# Minibinder substitutions against Holliday junction resolvase

Holliday junction resolvase target: MASKEHDDLCMKAAKFLKNNGFSVVFDDRYQASTGTGEQPDAIGFRNGVSCLVECKVSRSDFLADKKKHFRLNPESGMGDWRFFLCPKDMIHPDEIPEGWGLLYDTGKQIRKVKGFPPNTQWFKKPFQANKQAECDFMYGALRRLQIRGHFDEIYEKLD

Starting binder: GKYSFIISPLFDPDIDILFVDVKVFDEDGEELPDLYEQIEEYLSELDDDPEFDELLEKLKEYKDDPESDKIYKRLKKLLEKVIKKMLKEEFG

Predicted starting complex, target first:
Amino acid sequence: MASKEHDDLCMKAAKFLKNNGFSVVFDDRYQASTGTGEQPDAIGFRNGVSCLVECKVSRSDFLADKKKHFRLNPESGMGDWRFFLCPKDMIHPDEIPEGWGLLYDTGKQIRKVKGFPPNTQWFKKPFQANKQAECDFMYGALRRLQIRGHFDEIYEKLD
Amino acid sequence: GKYSFIISPLFDPDIDILFVDVKVFDEDGEELPDLYEQIEEYLSELDDDPEFDELLEKLKEYKDDPESDKIYKRLKKLLEKVIKKMLKEEFG
């Protein structure tokens, strides 16, 4: 069960992704069946690139995350790029698993602490994300729109 | 050489977070890539700036209010001062 602090971080993560070039972004309010059990706190998609953000509000949750199957077997996880987001200084940069980056919520800004690429370098992916899981994740979202009668909006003209 | 820049602040009142986009251009008008780390380092100087804090608190108060334009103007000037400092110290 997620806390209010965790929910707030997930929303910040999603907005951060949108403000950094990811045009399709989900936060933790959407959960999908992907076959791996991974439920991203936030994940964004841009042309040919995905970025996952995991939000941690406590050190115990951070330490427990390292033991998850899709962390121990990185190719089973989602996200070509993967970041932890936490309150300032909760997780130190030298604790971050190889290939992962780190973001801090300072209360005023989201600071890019480790691993964030220059905008021209998103194609240099640290991970080979599980594309089947990402496809299932996105299918589930489209399926929900179909069930709720909103899928035909994709045929409307864009301005 | 002379550099120019564009600063685009956006305060999100739902999460109380300021997002700042900075683009820097050389004398020929070409955008300098890969200044991200330097920009973030200098922007971090605002973590303890009381004027920055005051402006953010006012933006929370004047959410969707025409008065927010005046606050954004002041905020942009503060951000420009930081970026001008960066350009002087890093590029002369």

Every structure and binding outcome here is a prediction from a modeled interface, not a measurement.

## Strand 2 and its neighbors

Step 1, Phe19→Leu + Leu43→Ile + Asp53→Asn, is predicted to impair binding severely relative to the starting binder, the initial template. There, Phe19 on strand 2 rests against target Lys15, Phe16 and Asn19, Leu43 grazes target Gln109, and Asp53 pairs with target Lys108. The variant cannot be placed reliably, and no one substitution can be blamed.

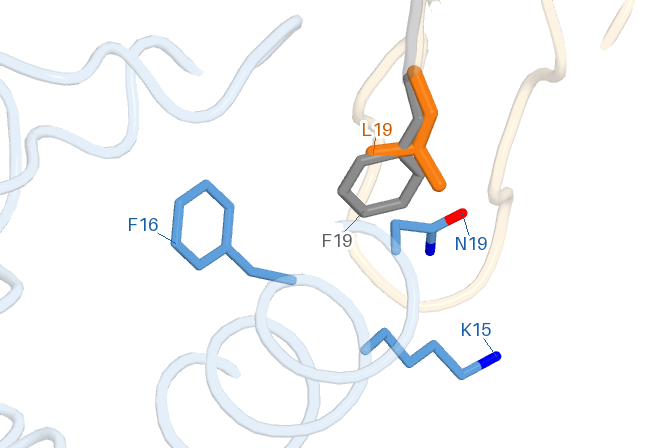
Phe19→Leu overlaid on the template's pose, with the old side chain gray, the new one orange, and target Lys15, Phe16 and Asn19 blue. Throughout, dashed lines are the polar contacts of just the one model drawn; some don't hold up in repeat predictions, and the text doesn't count them.

In step 2, Lys23→Arg is expected to hurt. This strand 2 lysine has no stable partner, and arginine only brushes target Asn119. Binder Glu40 loses its packing against target Lys112, but other contacts form, leaving the cause unclear.

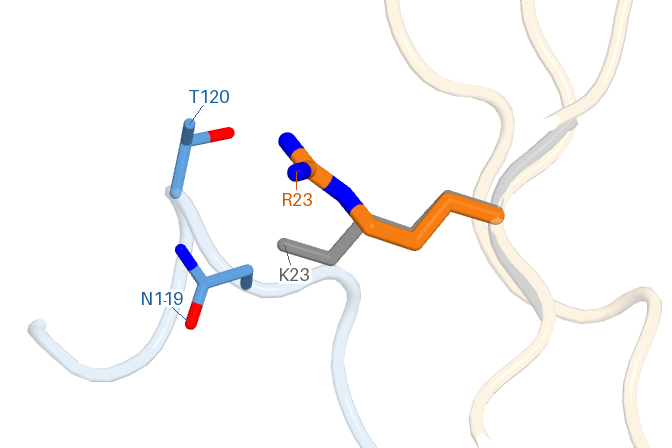
Lys23→Arg in the new pose, near target Asn119 and Thr120.

Step 3, Val20→Thr, is computed to be favorable and becomes the template. Valine hardly reaches target Gln109, whereas threonine hydrogen-bonds to it and pairs backbones with target Ile110, as binder Leu18 now also does. Threonine keeps the branched shape that suits a strand, and its hydroxyl probably helps align the two chains.

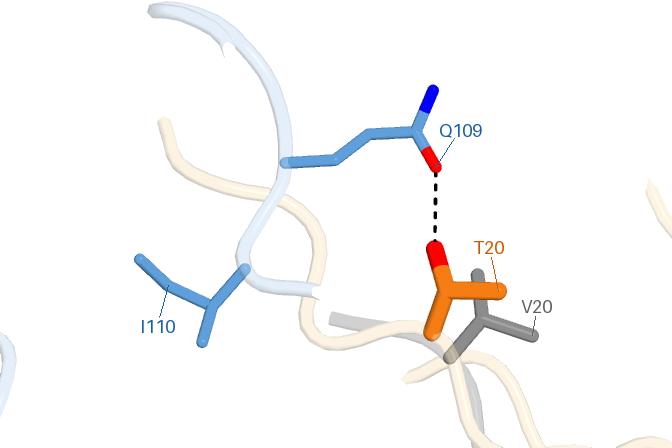
Val20→Thr in the new pose, beside target Gln109 and Ile110.

Leu18→Phe, step 4, is predicted to be very harmful. Leucine makes backbone hydrogen bonds with target Lys108 and Ile110 and leans on Gln109. Phenylalanine yields no dependable complex, perhaps because its ring crowds the paired strands.

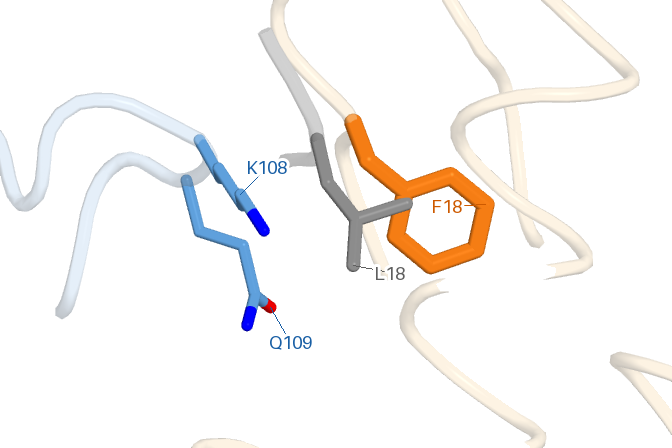
Leu18→Phe beside target Lys108 and Gln109.

## The helices and the loop before strand 2

Step 5, Asp12→Ser + Leu43→Phe + Leu56→Val, is expected to reduce affinity sharply. The original residues meet target Lys15, Arg111 and Lys108, respectively, and the variant has no reliable placement. Serine cannot keep aspartate's salt bridge, though either hydrophobic replacement could also be responsible.

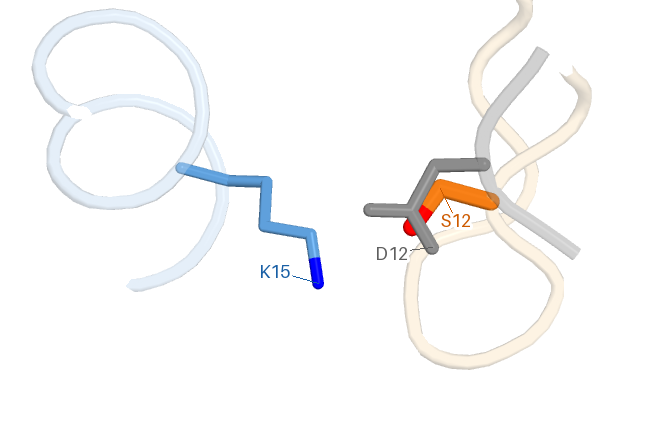
Asp12→Ser beside target Lys15.

Step 6, Ile17→Thr + Lys23→Arg + Ser44→Glu, is predicted to improve binding, and all three enter the template. On helix 1, serine's hydrogen bond to target Lys88 gives way to glutamate's salt bridges with Lys88 and Arg111. Binder Thr17 retains target Gln109 and Ile110 but releases Lys12 and Lys108, while binder Arg23 has no lasting partner. The added charge pairing is a plausible cause, but is not tested alone.

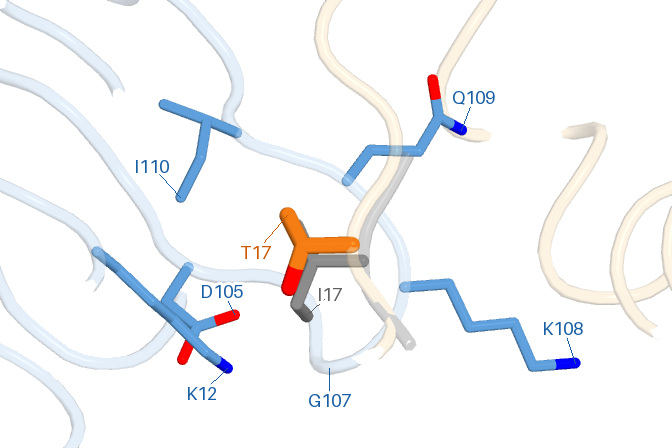
Ile17→Thr among target Lys12, Lys108, Gln109 and Ile110.

In step 7, Ile15→Tyr is computed to be strongly unfavorable. This loop isoleucine nestles against Met11, Lys12 and Lys15 of a target helix. Tyrosine loses the Lys15 contact, and binder Thr20 and Glu40 lose bonds to target Lys112, suggesting that the ring shifts the binder.

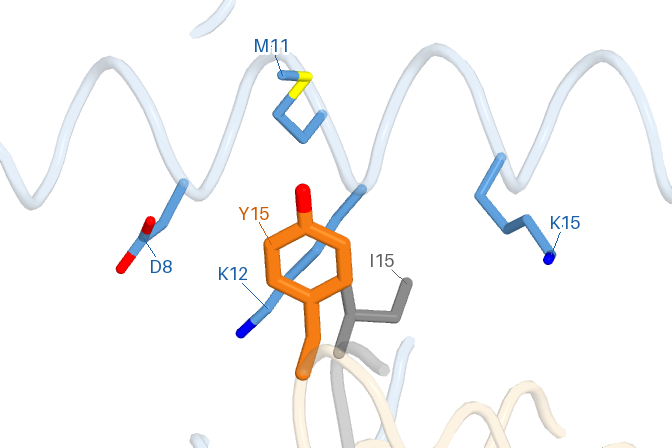
Ile15→Tyr near target Asp8, Met11, Lys12 and Lys15.

Ile15→His + Glu37→His + Asp53→Gln, step 8, is expected to hurt badly. It puts a polar ring where isoleucine meets the target helix, replaces a glutamate skimming target Val113 through Gly115, and removes a charge paired with target Lys108. No trustworthy pose emerges, and the effects cannot be separated.

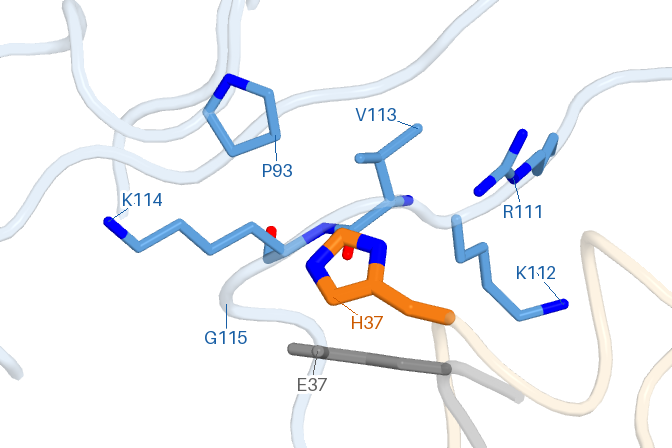
Glu37→His overlaid on the template's pose, near target Val113, Lys114 and Gly115.

## Around the target's Thr106–Lys112 segment

Step 9, Asp47→Glu, is predicted to impair binding greatly. Both helix 1 residues hydrogen-bond to target Thr106, Lys108 and Gln109, but with glutamate, binder Thr20 and Glu40 lose bonds to target Lys112. The extra methylene may preserve local contacts at the expense of the fit farther along.

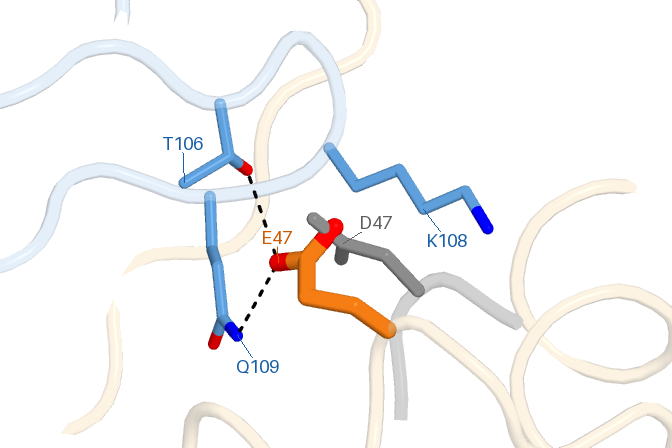
Asp47→Glu beside target Thr106, Lys108 and Gln109.

With Leu18→Trp, step 10 is expected to reduce affinity steeply. Leucine pairs backbones with target Lys108 and Ile110, while tryptophan gives no credible docking. Together with phenylalanine, this suggests that side-chain bulk matters even where the backbone makes the bonds.

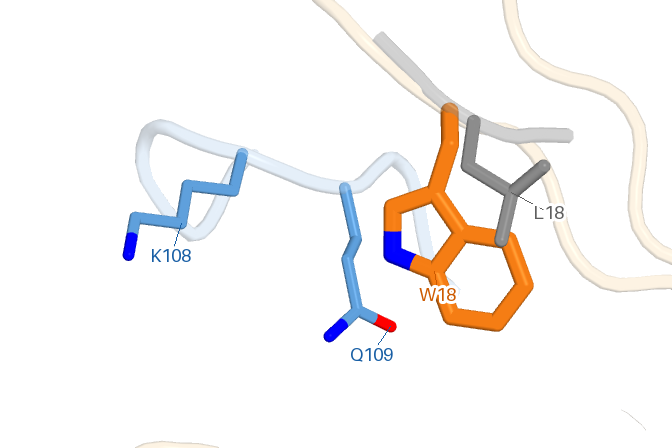
Leu18→Trp beside target Lys108 and Gln109.

Step 11, Leu43→His, is predicted to be highly harmful. This helix 1 position trades a backbone hydrogen bond to target Gln109 for one to Arg111, and binder Glu40 loses its hold on target Lys112. The polar ring may reseat the helix, at a cost that new contacts elsewhere do not repay.

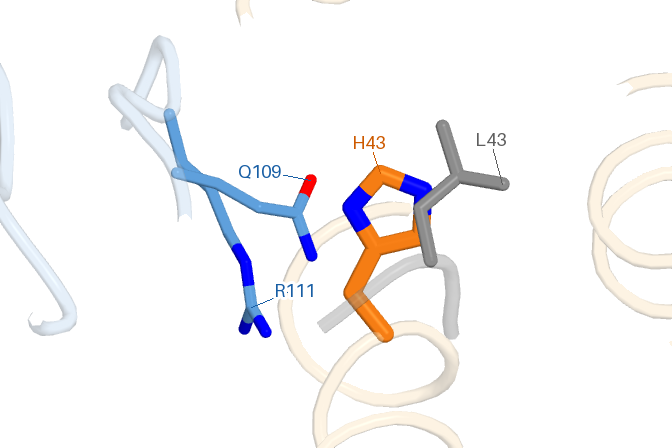
Leu43→His near target Gln109 and Arg111.

Asp47→Gln, step 12, is computed to be very unfavorable. Aspartate's hydrogen bonds to target Thr106, Lys108 and Gln109 give way to an uncertain pose. Glutamine is neutral, but charged glutamate also fares poorly, so added length is the likelier shared problem.

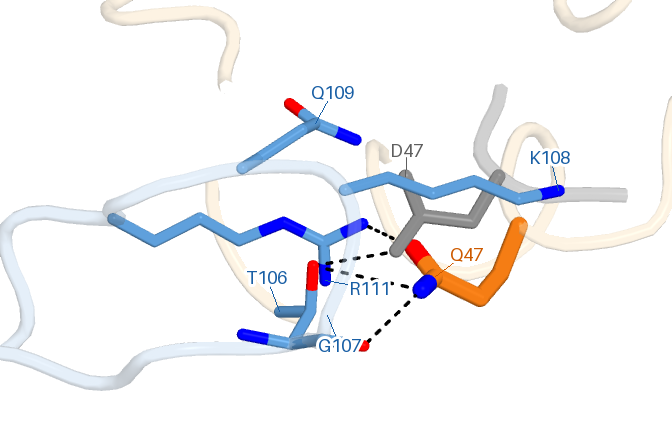
Asp47→Gln among target Thr106, Gly107, Lys108, Gln109 and Arg111.

Step 13, Glu31→Ile + Asp47→Tyr + Asp53→Glu, is expected to hurt considerably. Loop residue Glu31 has no regular partner, whereas both aspartates engage target Lys108. The variant cannot be positioned with confidence. A bulky Tyr47 is a reasonable suspect, although its effect is not isolated.

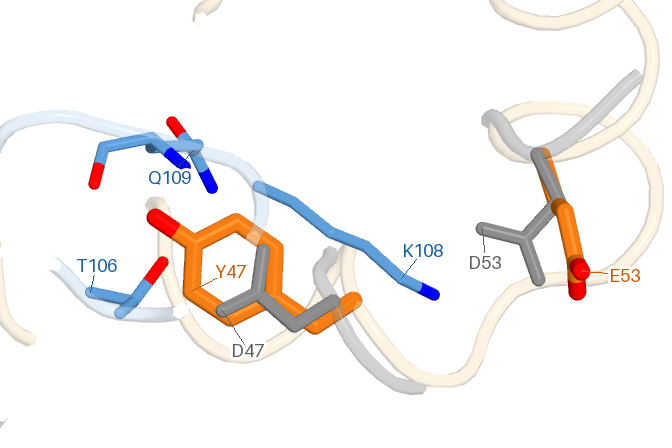
Asp47→Tyr + Asp53→Glu overlaid on the template's pose, near target Thr106, Lys108 and Gln109.

## Along the target's Met11–Asn20 helix

In step 14, Ile15→Val is expected to enhance affinity, and it joins the template. Valine keeps isoleucine's packing against target Met11, Lys12 and Lys15, while binder Asp14 regains a salt bridge to Lys15 lost in step 6. The smaller branched side chain may let the loop settle more comfortably.

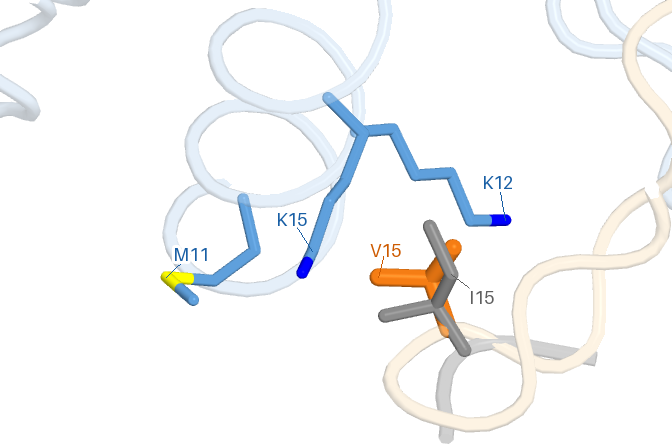
Ile15→Val against target Met11, Lys12 and Lys15.

Step 15, Asp21→Asn + Asp34→Glu + Ser68→Ile, is predicted to be helpful and gives the next template. On strand 2, aspartate only grazes target Lys112, but asparagine hydrogen-bonds to it and to the backbone of target Asn19. Binder positions 34 and 68 have no persistent contacts before or after. The amide's ability to donate a hydrogen bond may explain the gain, though the three are only tested together.

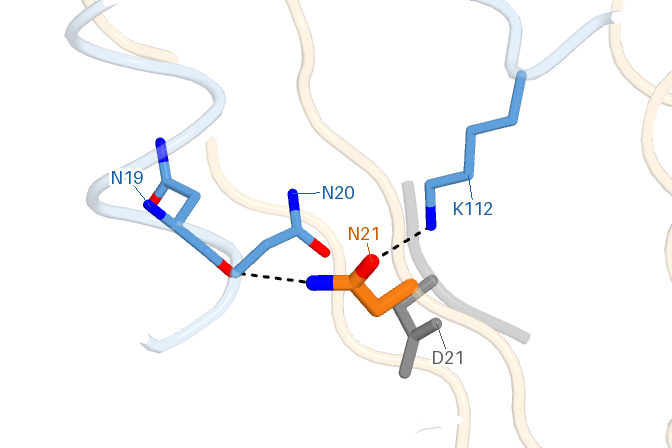
Asp21→Asn near target Asn19, Asn20 and Lys112.

Phe19→Ile, step 16, is predicted to impair binding markedly. Isoleucine still touches target Lys15, Phe16 and Asn19 but misses Ile110, and binder Asp12 loses its salt bridge to target Lys15. The ring seems to span the target's helix and strand in a way that a shorter side chain cannot.

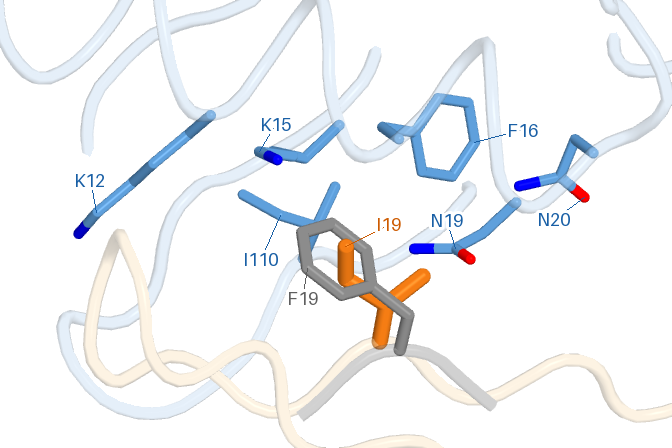
Phe19→Ile among target Lys15, Phe16, Asn19 and Ile110.

## The periphery

Step 17, Pro13→Ala, is computed to be unfavorable. Neither residue holds a target contact, yet neighboring Asp14 stops packing against target Lys15. Proline's rigidity may help shape this binder loop.

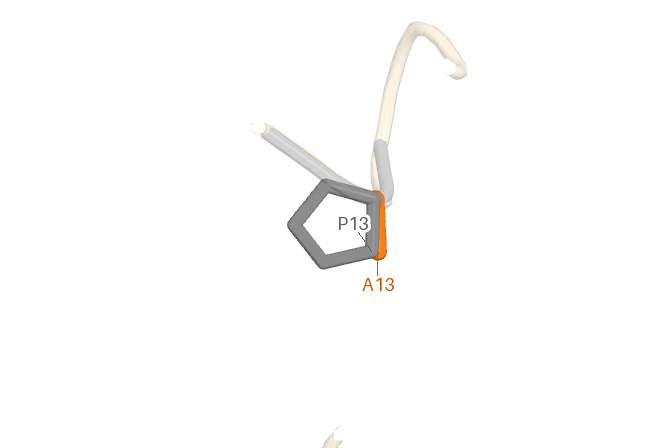
Pro13→Ala, with no target residue close enough to show.

In step 18, Tyr3→Lys + Ile39→Val + Glu41→Lys is expected to reduce affinity. None of these positions consistently touches the target in either design, but binder Leu18 loses its backbone bond to target Ile110. Added positive charge facing a basic surface, or altered packing within the binder, could contribute.

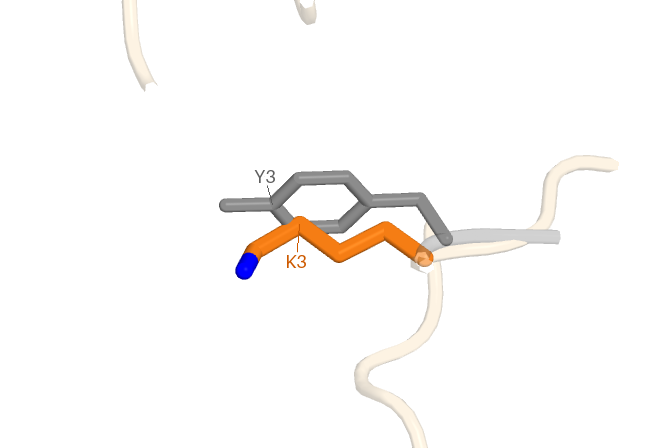
Tyr3→Lys, with no target residue near enough to draw.

## The whole interface

The best design is the template from step 15, carrying Ile15→Val + Ile17→Thr + Val20→Thr + Asp21→Asn + Lys23→Arg + Asp34→Glu + Ser44→Glu + Ser68→Ile. Its interface is modeled with confidence, and it is predicted to bind far better than the starting binder.

Best design: GKYSFIISPLFDPDVDTLFTNVRVFDEDGEELPELYEQIEEYLEELDDDPEFDELLEKLKEYKDDPEIDKIYKRLKKLLEKVIKKMLKEEFG

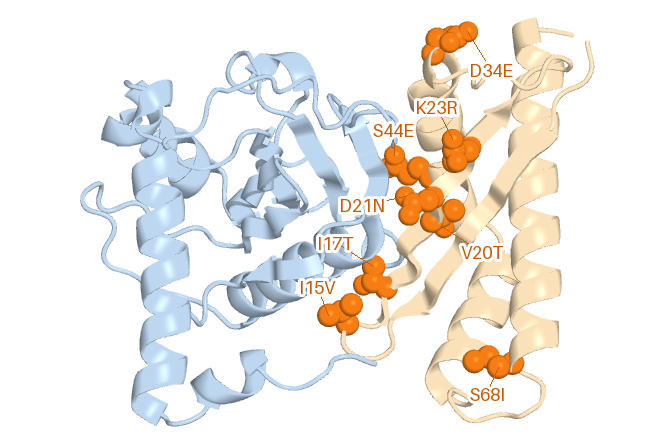
The whole complex, with the target pale blue, the binder pale orange and the substituted side chains as orange spheres.

The predictions favor a binder strand that pairs with target Lys108 and Ile110. On that strand they prefer leucine over aromatics at 18, a phenyl ring at 19 and a small branched hydroxyl side chain at 20, probably with an amide at 21. Against the target helix, they favor compact, hydrophobic Val15 supported by Pro13, with Asp12 and Asp14 facing target Lys15.

On the binder's helices, the favored design answers a basic surface with acids: Glu40 at target Arg111 and Lys112, Glu44 at target Lys88, and Asp53 at target Lys108, though none is tested alone. Binder position 47 does best with short aspartate, and 43 with leucine. The changes to avoid are rings at 15, 18 or 43, a smaller aliphatic residue at 19, a longer side chain at 47 and, less certainly, added positive charge.